# Antibody Fv variants against ClpS

The target is the Clp protease adapter protein ClpS from Pseudomonas syringae pv. tomato: MHAFSKIRLTFNQDGPQSHEDDSAGIAVQDAKPTLQAPPMYKVVLFNDDYTPMDFVVEVLEVFFNLNRELATKVMLAVHTEGRAVCGLFTRDIAETKAAQVNQYARESQHPLLCEIEKDG

The starting antibody Fv is: VH: QVQLVQSGAEVKKPGSSVKVSCKASGYSLDEVFMSWVRQAPGQGLEYLGIIVPLADFTNYNEKFKGRVTITADKSTSTAYMELSSLRSEDTAVYYCARRLILPSSDDDDGFVWGQGTMVTVSS VL: DVVMTQSPLSLPVTLGQPASISCRSSQSLLQSNGKNFLYWFQQRPGQSPRRLIYEGSNRASGVPDRFSGSGSGTDFTLKISRVEAEDVGVYYCMQFRLLKLTFGQGTKLEIK

Folding the sequences together gives this model.
Amino acid sequence: MHAFSKIRLTFNQDGPQSHEDDSAGIAVQDAKPTLQAPPMYKVVLFNDDYTPMDFVVEVLEVFFNLNRELATKVMLAVHTEGRAVCGLFTRDIAETKAAQVNQYARESQHPLLCEIEKDG
Amino acid sequence: QVQLVQSGAEVKKPGSSVKVSCKASGYSLDEVFMSWVRQAPGQGLEYLGIIVPLADFTNYNEKFKGRVTITADKSTSTAYMELSSLRSEDTAVYYCARRLILPSSDDDDGFVWGQGTMVTVSS
Amino acid sequence: DVVMTQSPLSLPVTLGQPASISCRSSQSLLQSNGKNFLYWFQQRPGQSPRRLIYEGSNRASGVPDRFSGSGSGTDFTLKISRVEAEDVGVYYCMQFRLLKLTFGQGTKLEIK
């Protein structure tokens, strides 16, 4: 068991607002907050055995704003588990992040692969 | 100057444990991979495990999993390797070795060995 | 696991002559930046290992220029252009592509 298998990137704990309605059953009777969170997407890095570990740390710091500690943890998870989640974003942002990472990797002549996956 | 200074030689009885220390000077443990390697008399080099103190991460050679525990104390810049249930076959020189997580492309940040710690297991 | 295989395991050499040691890995050690996850160490009798070559071909600071490393991917060579008496010892290749370090069996260099 690797310590990194328990590391997850977290985003604001307050997702899209939902009306909490504990004012007894009356609030339930009248409560109709309809709050639809936008679909979220994981941005995922994959291990490839060729990309240097320090490049992966750089990518995580630059494109996902991770500090050194968390970037190192995520890099180690990619290396030991084959893949790791770098962040959770709305679809447009996740696609942009993945495209930026892939472009940067190719310009740096690394095969590092970044893809998105729908969360849920 | 980077130095890894290990604790002194030990003589142990079978079934006991040994804990070898490795003190790093010149670097924070938050910057390094720290590996442990042993060499039985007249034999080659054998990996035991690694710690990445910044990430609170360890990985062990499966041969030794369950008997080896690697830890670090950042406040003293010291890594430790403990080997339990000692047998005569565990008689060896034990080395720590470190590599930077992010080497700057010069060789000053390369792989560095400790001086070794002889552990003798005999009844 | 990445298996590292050295040859020869015993290398008697006449002083002043060249020596060559081969190391093969069971998996490619080539990084995408063109560097290899491969080290060469020298262990003189009674001493801890000393780094000679890092990244497959880069000579470590303080290592004489008669030592050179070459090769890429799975096949690597350490060469000594002119063996001196102080070169006696055991030479190891090592990989650090995976977190588990693995070593060649060692090559004992002796003056004959």

The site combines a helical surface bearing the hydrophobic M53, V57 and L76 with loops presenting D49, Y50, P52 and H110. The heavy chain (HC) mainly faces the helices, and the light chain (LC) the loops. Binder residues carry these prefixes; all others belong to ClpS. Numbering runs sequentially along each chain.

All structures and binding effects are computed, and none is measured. Each mutant is compared with the baseline, the best design so far. Mutations come in pairs, so each outcome belongs to the pair.

## HC 102 L to F, LC 97 R to L

With L to F at HC position 102 and R to L at LC position 97, predicted affinity rises. HC F102 keeps the leucine's contacts with D54 and V57, leaves R68, and reaches M53, T72 and M75, suggesting that the ring fills this largely nonpolar patch better. LC L97 gives up a salt bridge to D49 but lies against D49 and Y50. Both mutations enter the baseline.

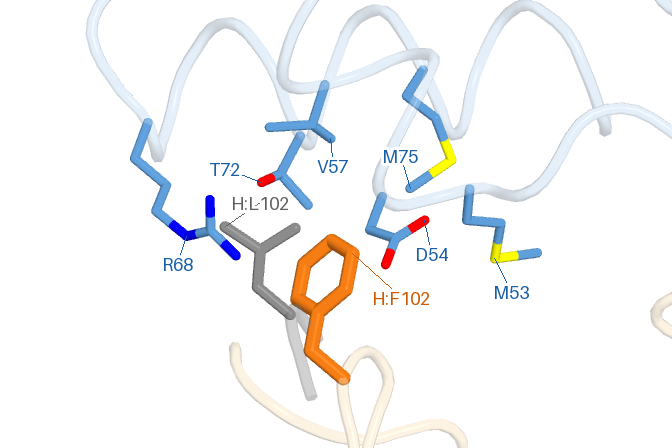
L (gray) to F (orange) at HC position 102, with target M53, V57, T72 and M75 in blue. Dashes in these pictures mark polar contacts in a single prediction; only those that persist from model to model count as bonds in the text.

## HC 57 F to L, LC 32 S to L

Combining F to L at HC position 57 with S to L at LC position 32 has a strongly negative predicted effect. No reliable pose emerges. In the baseline, HC F57 touches T80, while LC S32 hydrogen-bonds to H110 and the Y50 backbone. Losing the serine hydroxyl may contribute.

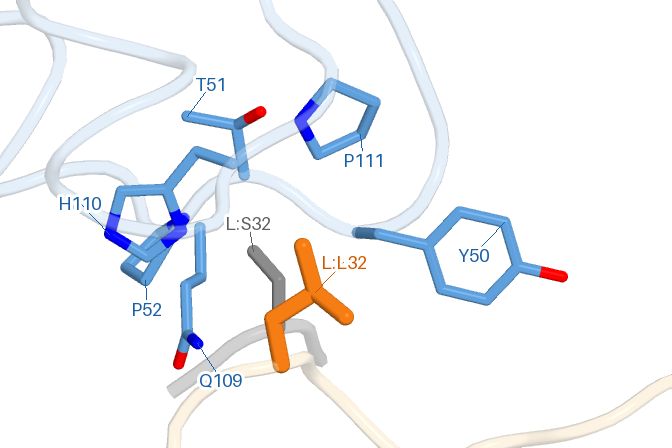
S to L at LC position 32, with target Y50, P52 and H110.

## HC 31 E to D, LC 31 Q to Y

After E to D at HC position 31 and Q to Y at LC position 31, predicted affinity is essentially unchanged. Neither acid contacts ClpS steadily. The pose shifts, and LC Y31 trades Y50 for D54, F55 and hydrogen bonds with E58 and H110. HC F33 meanwhile loses M53 and L76, perhaps cancelling these gains. The baseline stands.

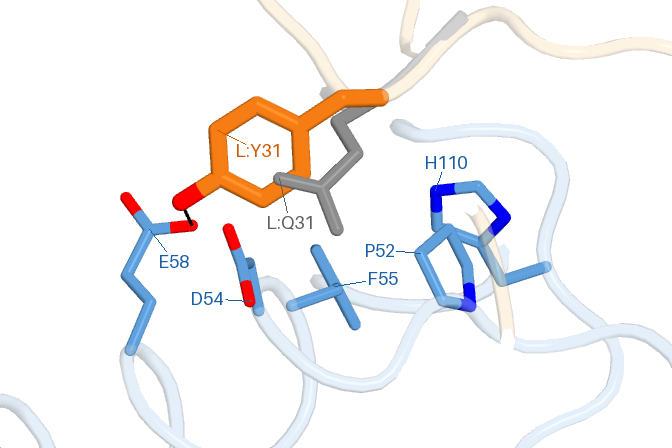
Q to Y at LC position 31, with target D54, F55 and E58, the old binder overlaid on the new pose.

## HC 33 F to Y, LC 32 S to G

This mutant carries F to Y at HC position 33 and S to G at LC position 32, and predicted affinity falls steeply. Its placement is uncertain. Tyrosine adds a hydroxyl where HC F33 meets the nonpolar M53 and L76, while glycine removes a hydrogen-bonding side chain and may loosen the loop.

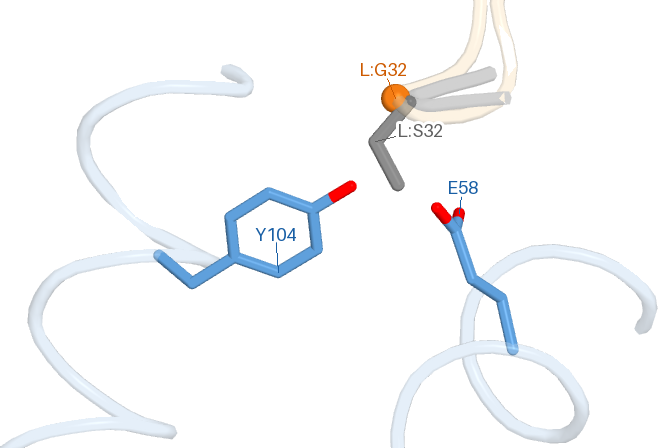
S to G at LC position 32, with target F46 and N47, the old binder overlaid on the new pose.

## HC 102 F to R, LC 33 N to H

For F to R at HC position 102 with N to H at LC position 33, predicted affinity is far lower. No dependable structure shows why. Charged arginine plausibly suits the M53, V57 and M75 patch poorly, and histidine may disturb the contact LC N33 makes with P52.

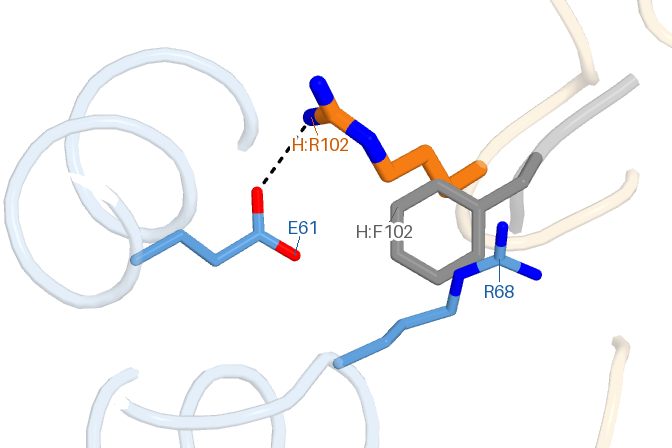
F to R at HC position 102, with target E61 and R68, the old binder overlaid on the new pose.

## LC 31 Q to Y, LC 98 L to K

Changing Q to Y at LC position 31 and L to K at LC position 98 sharply lowers predicted affinity. The local contacts do not explain this: LC Y31 adds D49, T51 and P52 to the Y50 contact, and LC K98 turns packing against D49 into a salt bridge. The cost may lie elsewhere, as HC F33 loses M53 and L76.

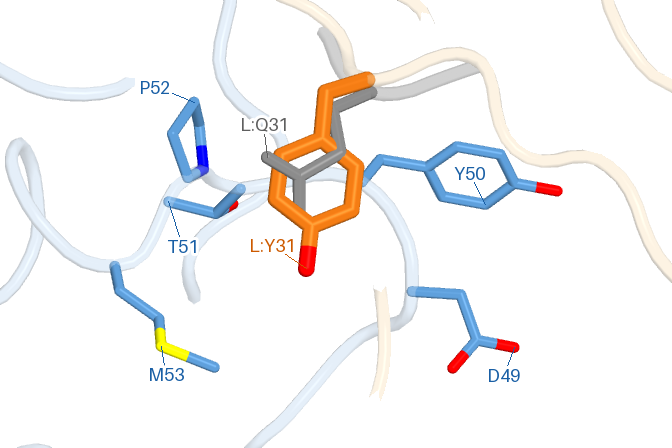
Q to Y at LC position 31, with target D49, Y50, T51 and P52.

## HC 54 L to S, LC 27 Q to Y

The predicted effect of L to S at HC position 54 and Q to Y at LC position 27 is strongly negative. The pose is unresolved, but serine probably cannot cover T72, K73 and L76 as leucine does. Tyrosine also replaces a glutamine that hydrogen-bonds to D49 and Y50.

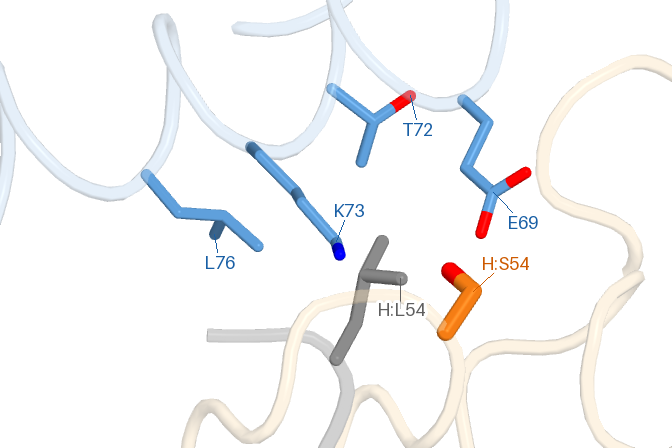
L to S at HC position 54, with target T72, K73 and L76.

## HC 57 F to Y, LC 31 Q to Y

When F to Y at HC position 57 accompanies Q to Y at LC position 31, predicted affinity falls. In a shifted pose, HC Y57 leaves T80 for L76 and a hydrogen bond to H79, while LC Y31 leaves Y50 for D54, F55 and E58. HC F33, HC L54 and HC A55 all lose L76, which may outweigh the new bonds.

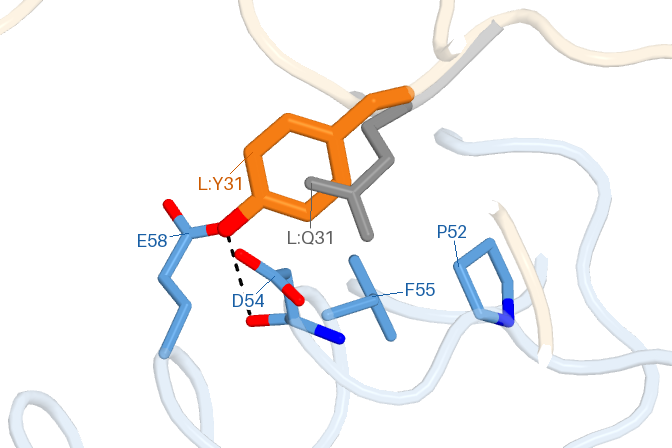
Q to Y at LC position 31, with target D54, F55 and E58, the old binder overlaid on the new pose.

## HC 55 A to I, LC 99 L to F

Pairing A to I at HC position 55 with L to F at LC position 99 gives slightly higher predicted affinity. HC I55 retains L76 and adds K73. LC F99 rests against H79 and T80, where leucine only grazes T80. The larger side chains appear to extend existing packing, and both are carried forward.

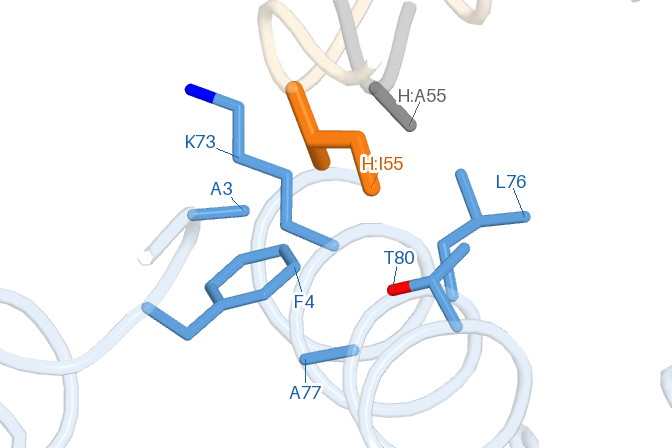
A to I at HC position 55, with target K73, L76 and A77.

## HC 101 I to F, LC 33 N to M

With I to F at HC position 101 and N to M at LC position 33, predicted affinity falls far below the new baseline. The original residues touch L76 and P52, respectively. Bulkier replacements may crowd these contacts, although the model is too uncertain to show it.

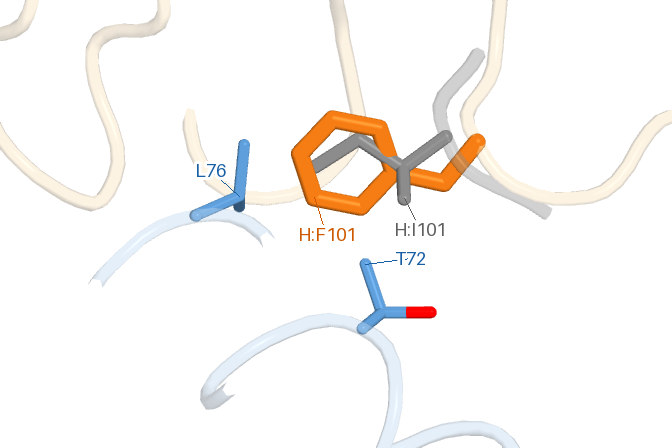
I to F at HC position 101, with target T72 and L76, the old binder overlaid on the new pose.

## HC 57 F to K, LC 31 Q to E

Together, F to K at HC position 57 and Q to E at LC position 31 have a large negative predicted effect. HC K57 keeps T80 and gains a salt bridge to E81, but LC E31 leaves Y50 and P52 to sit near the like-charged D54. The pose shifts, and HC L54 loses T72 and L76. Repulsion and lost packing plausibly outweigh the bridge.

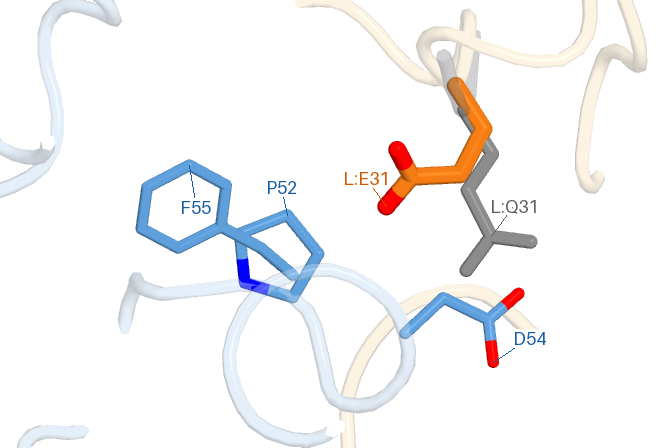
Q to E at LC position 31, with target P52, D54 and F55, the old binder overlaid on the new pose.

## HC 102 F to Y, LC 97 L to I

Following F to Y at HC position 102 and L to I at LC position 97, predicted affinity is lower. HC Y102 hydrogen-bonds to T72 but gives up M53, D54, V57 and M75, and LC I97 keeps D49 but loses Y50. The polar bond seems a poor exchange for broad packing.

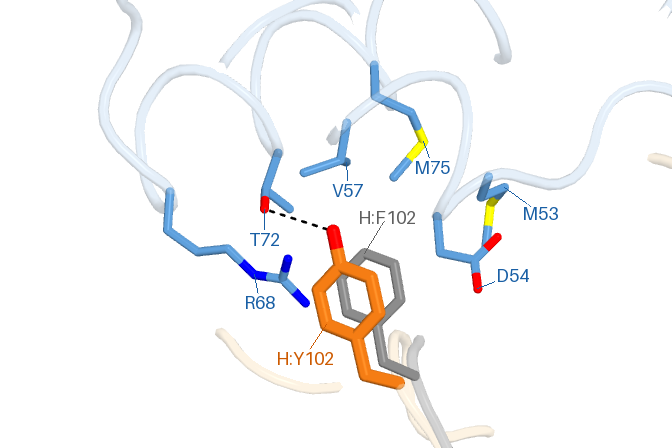
F to Y at HC position 102, with target M53, V57, T72 and M75.

## LC 31 Q to Y, LC 98 L to N

Mutating Q to Y at LC position 31 and L to N at LC position 98 yields much lower predicted affinity. In the baseline, LC Q31 touches Y50 and P52, and LC L98 touches D49. The fit to this loop may suffer, but the new contacts cannot be assigned.

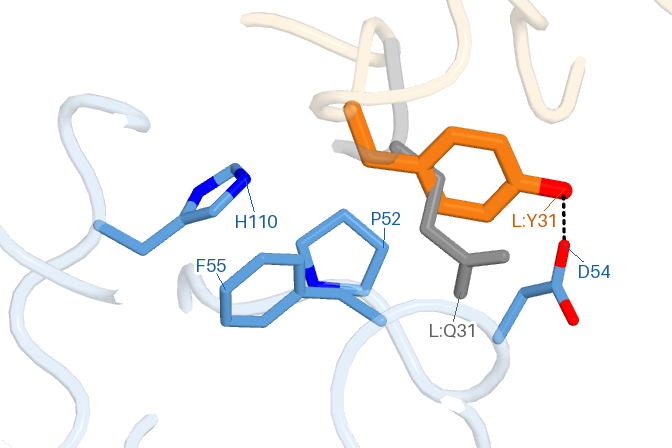
Q to Y at LC position 31, with target P52, D54 and F55, the old binder overlaid on the new pose.

## HC 33 F to Y, LC 32 S to G on the updated baseline

Here F to Y at HC position 33 and S to G at LC position 32 recur, and predicted affinity again falls steeply, with no trustworthy pose. The added packing of HC I55 and LC F99 apparently cannot offset changes facing M53, L76, Y50 and H110.

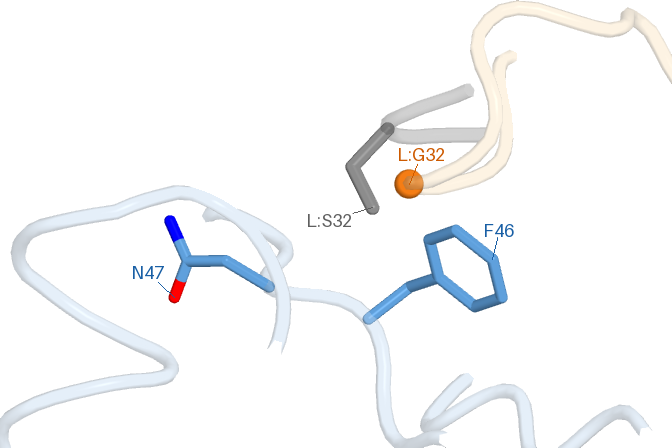
S to G at LC position 32, with target F46 and N47, the old binder overlaid on the new pose.

## HC 55 I to T, LC 31 Q to F

For I to T at HC position 55 and Q to F at LC position 31, the predicted effect is strongly negative. The binding geometry is unclear. Threonine offers K73 and L76 less nonpolar surface, and a rigid ring may fit poorly beside Y50 and P52.

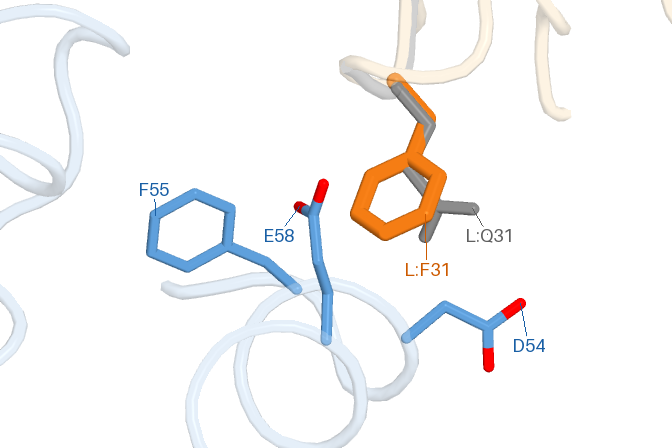
Q to F at LC position 31, with target D54, F55 and E58, the old binder overlaid on the new pose.

## HC 57 F to K, LC 98 L to K

With F to K at HC position 57 and L to K at LC position 98, predicted affinity rises. HC K57 keeps T80 and forms a salt bridge with E81, while LC K98 adds a salt bridge to its D49 contact. Both join the baseline. Each lysine fares badly when paired with a mutation of LC Q31, which suggests that those earlier losses owe more to replacing the glutamine.

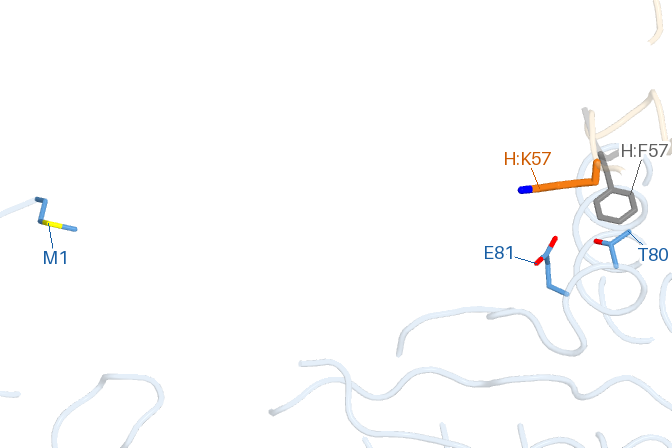
F to K at HC position 57, with target T80 and E81.

## The resulting design

The best design carries HC I55, HC K57, HC F102, LC L97, LC K98 and LC F99. Its interface is confidently modelled, and its predicted affinity is far higher than that of the start.

Its sequence is: VH: QVQLVQSGAEVKKPGSSVKVSCKASGYSLDEVFMSWVRQAPGQGLEYLGIIVPLIDKTNYNEKFKGRVTITADKSTSTAYMELSSLRSEDTAVYYCARRLIFPSSDDDDGFVWGQGTMVTVSS VL: DVVMTQSPLSLPVTLGQPASISCRSSQSLLQSNGKNFLYWFQQRPGQSPRRLIYEGSNRASGVPDRFSGSGSGTDFTLKISRVEAEDVGVYYCMQFLKFKLTFGQGTKLEIK

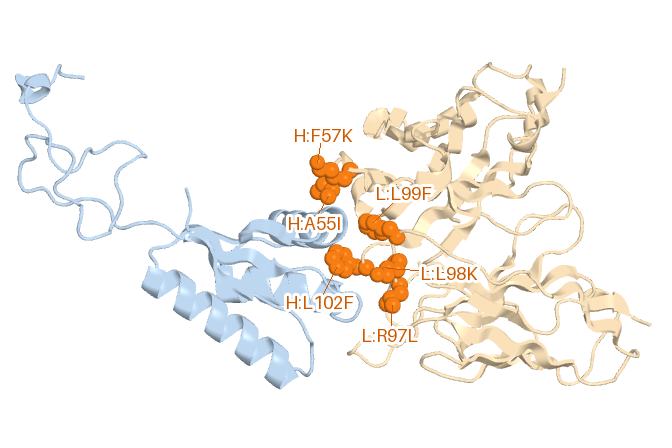
The final complex, with ClpS pale blue, the Fv pale orange and side chains that differ from the start as orange spheres.

## What ClpS wants from a binder

On the helices, the predictions favor nonpolar side chains: HC F102 against M53, V57 and M75, LC F99 against H79 and T80, and HC F33, HC V52, HC L54, HC I55 and HC I101 around L76. At the loops, they favor hydrogen bonding from LC Q27, LC Q31 and the small LC S32, with LC L97 and LC N33 providing packing. Lysines at HC 57 and LC 98 complement E81 and D49.

With the caution that mutations are only compared in pairs, the predictions disfavor added hydroxyls or charge facing the hydrophobic patch, and any tested replacement of LC S32. No mutant with an aromatic or acidic residue at LC 31 improves on its baseline, and new contacts appear to be worth little when they cost the existing packing on M53 and L76.